Researcher: The target is the DUF448 domain-containing protein from Syntrophomonadaceae, possibly one domain of a longer chain.
Target sequence: MNMARMRKLPLRMCVGCREMKIKKELIRIVRSPDGQIVVDSTGKKAGRGAYICPDLQCFNKAVKSKSIHKALEHDIPAEVLAAIEAKIAGMNS
The starting binder is an antibody Fv, with residues numbered sequentially along each chain shown: VH: DVQLVESGGGLVQPGGSRKLSCAASGFTFGDSSMHWVRQAPEMGLEWVAYISHSGKTKYYGDTVKGRFTISRDNPKNTLFLQMTSLRSEDTAMYYCARGLIIDTGGYIVYDYWGQGTSVTVSS VL: NIMLTQSPSSLAVSAGERVTMSCKSTQSLLDEFDKENYLAWYQQKPGQSPKLLIYWASTRASGVPDRFTGSGSGTDFTLTINSVQPEDLAVYYCHQSYYLYTFGGGTKLEIK
Modeller: The structures, and every effect on binding, come from a structure prediction model's own scoring of the interface; nothing is measured.

Researcher: The first variant is H:Y50->P/L:L100->I. H:Y50, in CDR-H2, lies against the target's M20. L:L100, in CDR-L3, makes only slight contact with the target's L11. How does the pair compare with the starting design?
Modeller: It is less likely to bind, by the model, so the starting design remains the working design. Neither new side chain is placed with confidence, so there are no new contacts to interpret. Proline has no aromatic ring to offer M20, which may contribute, but the two replacements cannot be separated.

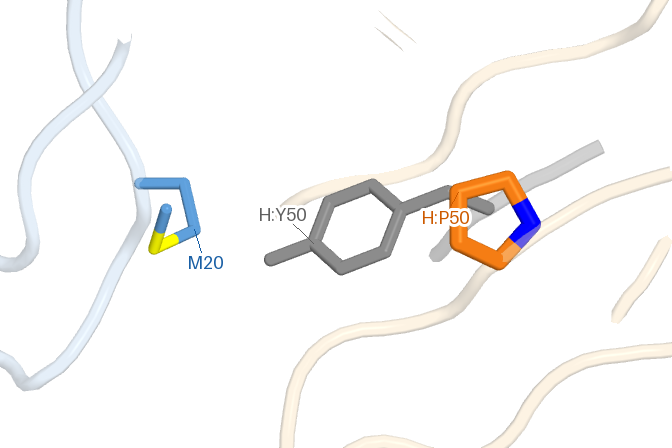
Close-up of H:Y50->P, with the old side chain in gray, the new one in orange and the target's M20 in blue. Only one of the repeated predictions is pictured each time, with dashes for its possible hydrogen bonds; a bond that most other predictions lack is treated as absent in the text.

Researcher: Next is H:S52->I/H:I108->F. H:S52, in CDR-H2, hydrogen-bonds to the target's E19, and H:I108, in CDR-H3, rests against M20.
Modeller: The model predicts a loss, and both replacements are dropped. Again it gives no reliable placement for either residue. Isoleucine cannot hydrogen-bond through its side chain, so a lost partner for the charged E19 is a plausible cause. How much H:I108->F matters is unknown.

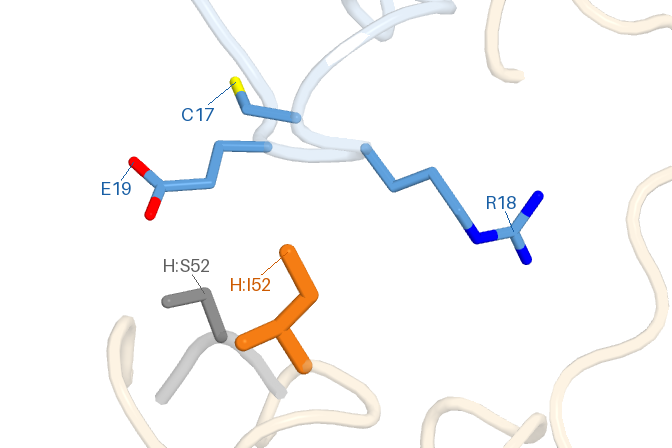
Close-up of H:S52->I, with the target's C17, R18 and E19.

Researcher: Now three together: H:T104->H/L:Y98->L/L:L100->F. H:T104, in CDR-H3, sits against the target's A71. L:Y98, in CDR-L3, hydrogen-bonds to R7, lies on P10 and pairs backbone to backbone with L11. L:L100 still has its slight contact with L11.
Modeller: This variant is more likely to bind, by the model, and all three replacements carry forward. H:H104 keeps the A71 contact. L:L98 gives up the bond to R7 but keeps P10 and the backbone pairing, while L:F100 now sits firmly against L11. Nearby, L:Y99 adds contacts with L9 and P10, H:G105 gains a backbone pairing with M13, and L:Q27 loses its contacts with K8. The larger greasy surface around L11 probably helps, though the gain belongs to the trio.

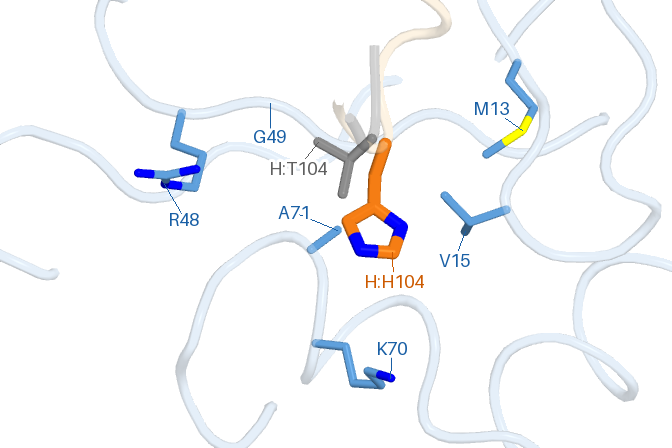
Close-up of H:T104->H, with the target's M13, V15, R48, G49, K70 and A71.

Researcher: On that working design, the variant is H:Y50->V/L:F100->M. The tyrosine touches M20, and the phenylalanine touches L11.
Modeller: The prediction is essentially level, so the working design stays as it is. H:V50 still reaches M20, and L:M100 touches both K8 and L11. Elsewhere, H:K56 settles against E19, but L:D34 loses a salt bridge with R12, L:L98 loses P10 and L:Y99 loses L9. Both new side chains are also nonpolar, which may be why the main contacts survive.

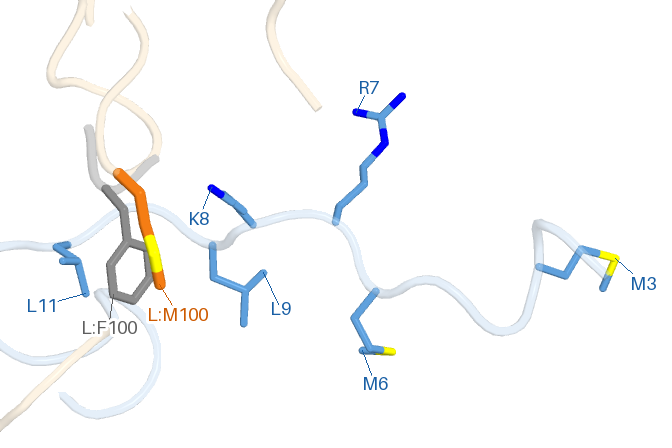
Close-up of L:F100->M, with the target's M3, M6, R7, K8, L9 and L11.

Researcher: Two neighbours in CDR-L3 change next: L:Y99->D/L:F100->L. L:Y99 lies across the target's K8, L9 and P10, and L:F100 covers L11.
Modeller: A large predicted loss. Neither replacement is kept, and neither residue has a trustworthy position in the model. Aspartate could in principle suit K8, but it is small and charged where the tyrosine also covers L9 and P10. That is a likely reason, though L:F100->L may share the blame.

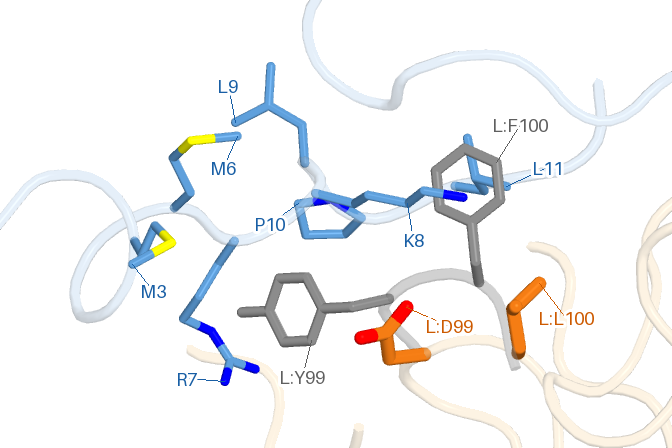
Close-up of L:Y99->D/L:F100->L, with the target's M3, M6, R7, K8, L9, P10 and L11.

Researcher: A single replacement follows: H:K56->R, in CDR-H2. The lysine has only a marginal contact with the target's E19.
Modeller: By the model, binding is about as likely as before, and the lysine stays. The arginine has the same marginal contact with E19, while H:I108 moves against M20. Both side chains are positively charged, so little changes opposite the acidic E19.

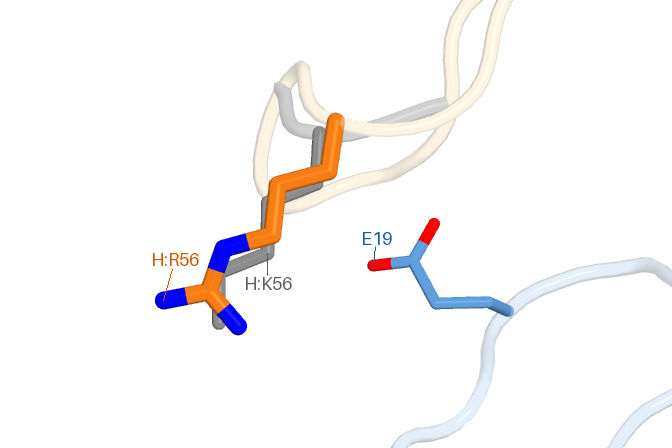
Close-up of H:K56->R, with the target's E19.

Researcher: Then H:S52->A/L:Y99->G. The serine hydrogen-bonds to E19; the tyrosine covers K8, L9 and P10.
Modeller: This variant is much less likely to bind, by the model, and is set aside. No confident contacts remain at either position. Alanine cannot hydrogen-bond through its side chain and glycine has no side chain to cover anything, so both losses could matter. The variant does not show which weighs more.

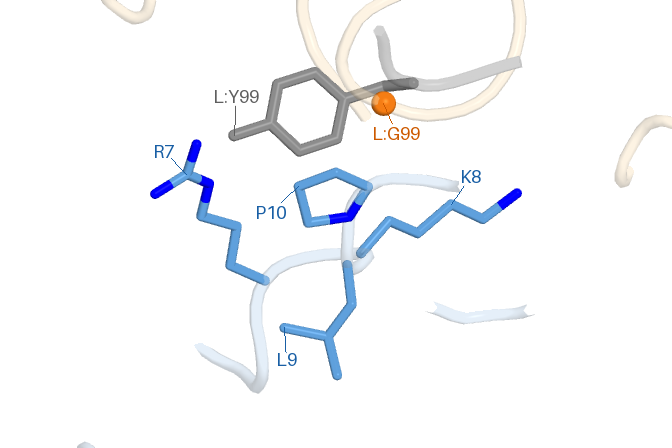
Close-up of L:Y99->G, with the target's R7, K8, L9 and P10.

Researcher: Two light-chain positions change now: L:Y38->W/L:S97->N. L:Y38, in CDR-L1, makes slight contact with the target's R12. L:S97, in CDR-L3, has no steady contact.
Modeller: A predicted gain, and both replacements join the working design. L:W38 now lies against R12, while L:N97 still has no steady contact. L:F100 also reaches I22, though L:D31 loses its salt bridge with K23. Tryptophan's larger aromatic surface is a reasonable explanation, but L:S97->N is not tested apart from it.

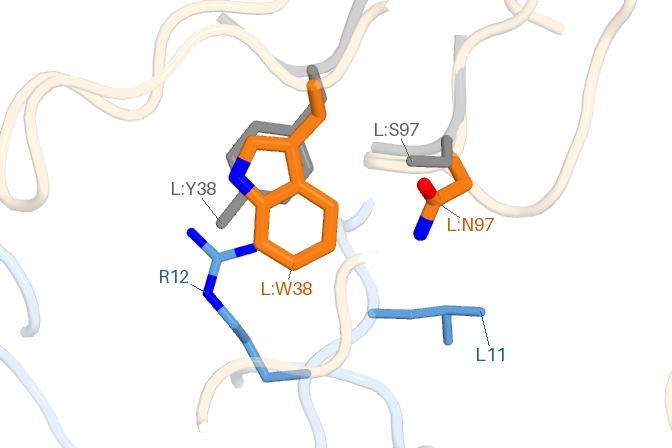
Close-up of L:Y38->W/L:S97->N, with the target's L11 and R12.

Researcher: The next variant is H:I101->M/L:D34->E/L:F100->E. H:I101, in CDR-H3, touches M13. L:D34, in CDR-L1, has no steady contact at this stage, and L:F100 covers L11 and I22.
Modeller: No real change is predicted, so none of the three is adopted. H:M101 keeps M13. L:E34 forms a salt bridge with R28, hydrogen-bonds to Y51 and the backbone of G49, and touches R48. L:E100 forms a salt bridge with K8 but gives up L11 and I22. L:F33 gains a backbone pairing with G47, and L:Y101 loses L11. New charge pairs may be offsetting lost greasy contact.

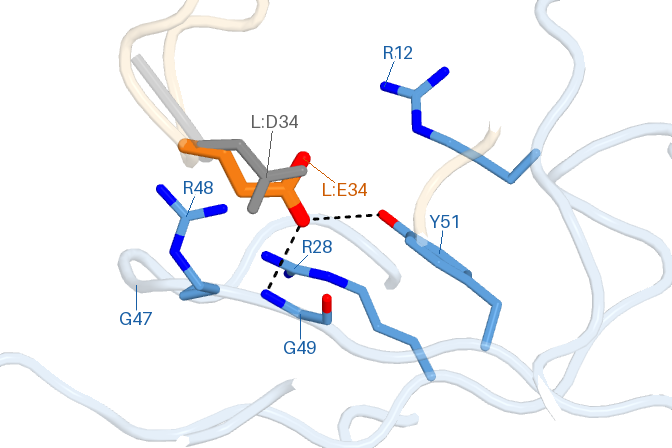
Close-up of L:D34->E, with the target's R12, R28, G47, R48, G49 and Y51.

Researcher: Three aromatic residues change together in H:Y59->P/L:F33->L/L:Y99->F. H:Y59, in CDR-H2, covers L11 and M20 and hydrogen-bonds to the backbone of M20. L:F33, in CDR-L1, lies against R28, G43 and K44. L:Y99 covers K8, L9 and P10.
Modeller: The predicted loss is large, and the working design is unchanged. None of the three new residues is placed dependably. Proline lacks both the ring and the hydroxyl of H:Y59, a likely weakness, but the variant cannot assign shares among the three.

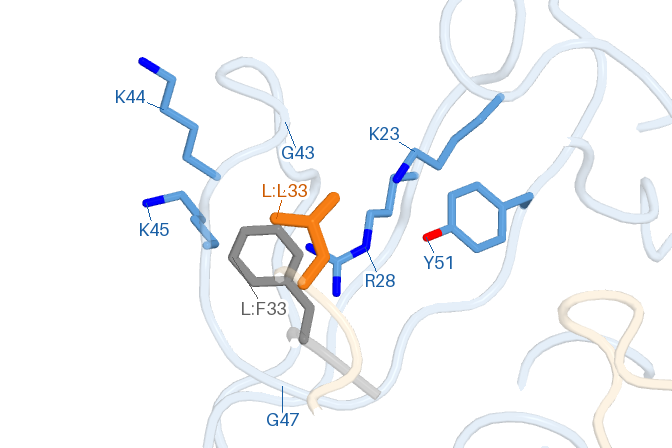
Close-up of L:F33->L, with the target's K23, R28, G43, K44, K45, G47 and Y51.

Researcher: L:F33 changes again, this time in H:K56->L/L:F33->T. H:K56 still has its marginal contact with E19, and L:F33 still touches R28, G43 and K44.
Modeller: This one is less likely to bind, by the model, and both original residues stay. H:L56 has the same marginal contact. L:T33 hydrogen-bonds to K23 and to the backbone of G43 and touches R28, but no longer covers K44. L:D31 regains its salt bridge with K23, while L:F100 loses I22 and L:Y101 loses L11. The new polar contacts may not repay the lost aromatic and greasy surface.

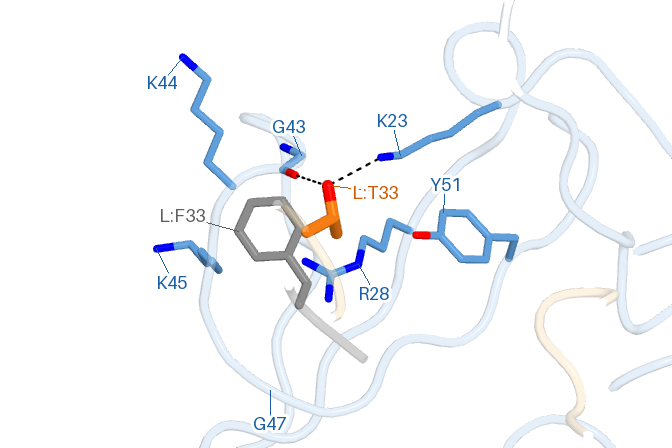
Close-up of L:F33->T, with the target's K23, R28, G43, K44, K45, G47 and Y51.

Researcher: Next, H:G105->M on its own. This CDR-H3 glycine pairs backbone to backbone with the target's M13.
Modeller: The replacement makes the design more likely to bind, by the model, and it is carried forward. H:M105 keeps the pairing with M13 and adds side-chain contacts with R12 and Y51. The backbone of H:Y60 also gains a hydrogen bond to R7. Since nothing else changes, the predicted gain belongs to this replacement, probably because methionine supplies surface that glycine lacks.

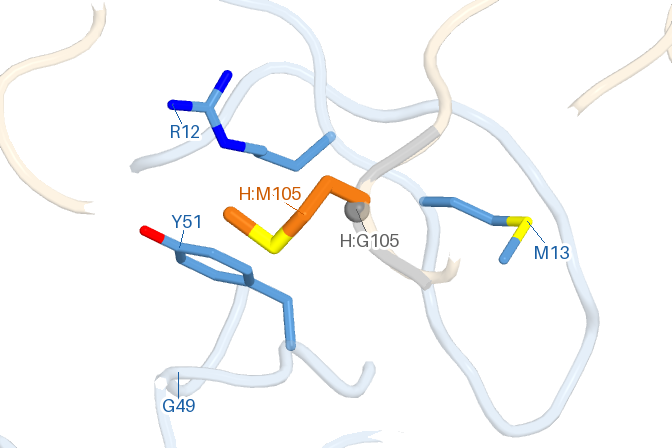
Close-up of H:G105->M, with the target's R12, M13, G49 and Y51.

Researcher: With methionine in place, the variant is H:H53->N/H:D103->N. H:H53, in CDR-H2, hydrogen-bonds to the backbone of the target's C17 and lies on R18. H:D103, in CDR-H3, makes slight contact with M13.
Modeller: It comes out as a predicted loss, so neither asparagine is kept. H:N53 has only faint contacts with C17, R18 and E19, and H:N103 touches M13 as lightly as before. The backbone of H:T57 gains a hydrogen bond to E19, and H:K65 is no longer close to the like-charged R7, but L:L98 loses P10. The smaller side chain at position 53 may cover R18 less well.

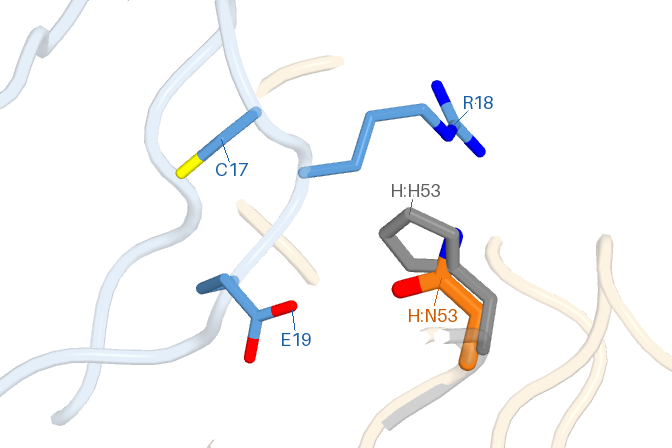
Close-up of H:H53->N, with the target's C17, R18 and E19.

Researcher: Now H:Y59->T/H:G106->Y. H:Y59 covers L11 and M20 and hydrogen-bonds to the backbone of M20. H:G106, in CDR-H3, makes slight contact with M13 and M20.
Modeller: By the model, this variant is far less likely to bind, and the working design stands. Neither residue has a confident position. Threonine keeps a hydroxyl but loses the aromatic ring, which fits a loss at position 59; the added bulk at position 106 could also be to blame.

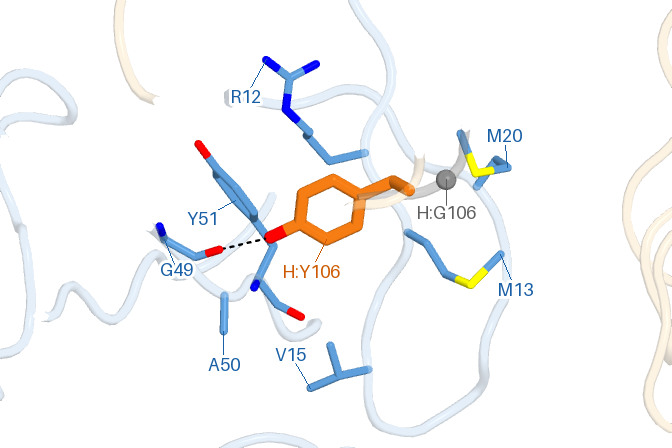
Close-up of H:G106->Y, with the target's R12, M13, V15, M20, G49, A50 and Y51.

Researcher: The next replacement is H:T28->N, in CDR-H1, where the threonine has no steady target contact.
Modeller: The model sees no meaningful difference, so threonine is retained. The asparagine makes no steady contact either, which fits a swap between two polar, uncharged residues away from the interface.

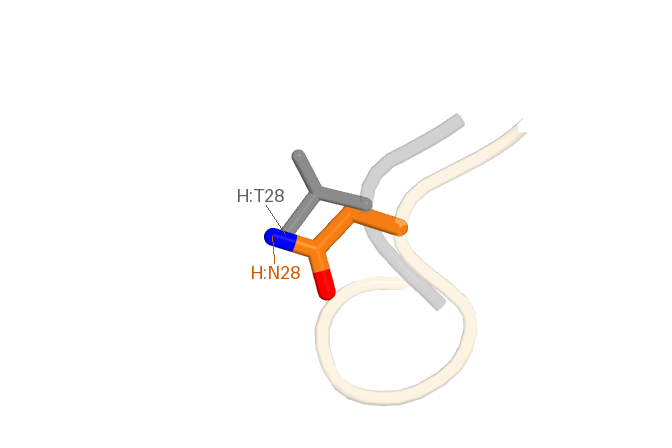
Close-up of H:T28->N, with no target residue close enough to be drawn.

Researcher: Last comes H:H53->N/H:D103->N/L:K35->N. The histidine bonds to the backbone of C17 and lies on R18, the aspartate lightly touches M13, and L:K35, in CDR-L1, has no steady contact.
Modeller: A loss is predicted, and all three are rejected. H:N53 and H:N103 make only faint contacts, and L:N35 makes none that is steady. H:T57 again gains a backbone hydrogen bond to E19, and L:L98 again loses P10. The weaker hold on C17 and R18 is the likeliest visible reason, but the contacts do not reveal any separate effect of L:K35->N.

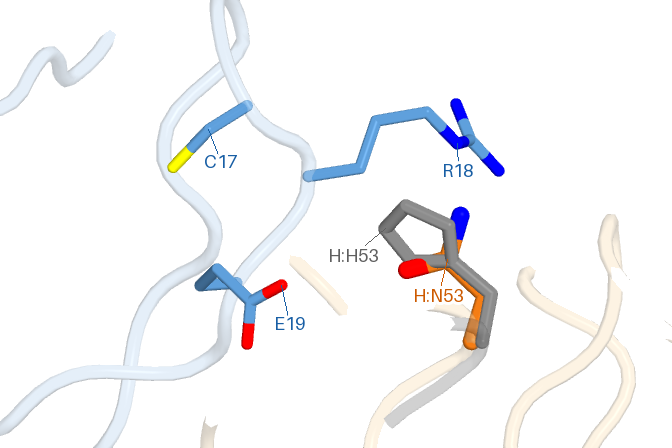
Close-up of H:H53->N, with the target's C17, R18 and E19.

Researcher: Which design is best overall, then?
Modeller: The one carrying H:T104->H, H:G105->M, L:Y38->W, L:S97->N, L:Y98->L and L:L100->F. It is far more likely to bind than the starting design, by the model, and its predicted interface is confident.
Final binder: VH: DVQLVESGGGLVQPGGSRKLSCAASGFTFGDSSMHWVRQAPEMGLEWVAYISHSGKTKYYGDTVKGRFTISRDNPKNTLFLQMTSLRSEDTAMYYCARGLIIDHMGYIVYDYWGQGTSVTVSS VL: NIMLTQSPSSLAVSAGERVTMSCKSTQSLLDEFDKENWLAWYQQKPGQSPKLLIYWASTRASGVPDRFTGSGSGTDFTLTINSVQPEDLAVYYCHQNLYFYTFGGGTKLEIK

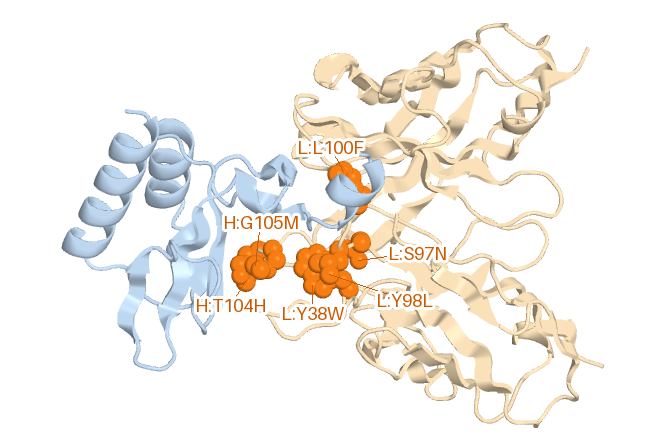
The whole final complex, with the target in pale blue, the binder in pale orange and the side chains that differ from the start as orange spheres.

Researcher: What do the predictions say this target wants from a binder?
Modeller: They favor broad, mostly aromatic or greasy side chains over a surface where nonpolar residues sit among positive charges. L:Y99 covers K8, L9 and P10, and H:Y59 covers L11 and M20. Every replacement tried at either position belongs to a variant with a large predicted loss, though always alongside other changes. Keeping both tyrosines is the cautious choice.

Researcher: And around them?
Modeller: L:F33 suits R28, G43 and K44; leucine and threonine there both appear in losing variants, again in company. At L:100, phenylalanine covers R7, L11 and I22 in the final design. Methionine or glutamate there comes out level within combinations, so the position has some tolerance. H:50 needs a nonpolar contact with M20: valine keeps it in a level variant, while proline appears in a losing one. H:M105 is the clearest lesson, a predicted gain from one replacement that adds contact with R12 and Y51.

Researcher: Where does polarity matter?
Modeller: Opposite E19, small hydrogen-bonding residues look right: H:S52, H:S54 and H:T57 all bond to it. Isoleucine and alanine at H:52 both fall in losing variants, though neither is tested alone. H:H53 serves C17 and R18, and asparagine there loses twice, each time with H:D103->N. Acids suit the target's positive patches, as in the salt bridges from L:D31 to R12 and H:D62 to R7. By the same logic, H:K65, close to R7, is a like-charge contact worth avoiding, although no variant tests it directly.

Researcher: So what should the next design avoid?
Modeller: The predictions favor leaving the large aromatics at H:59, L:33 and L:99 alone, keeping hydrogen-bonding side chains opposite E19, and not adding bulk at H:G106 without testing it singly. H:T28->N and H:K56->R look neutral, so those positions offer freedom but little expected gain.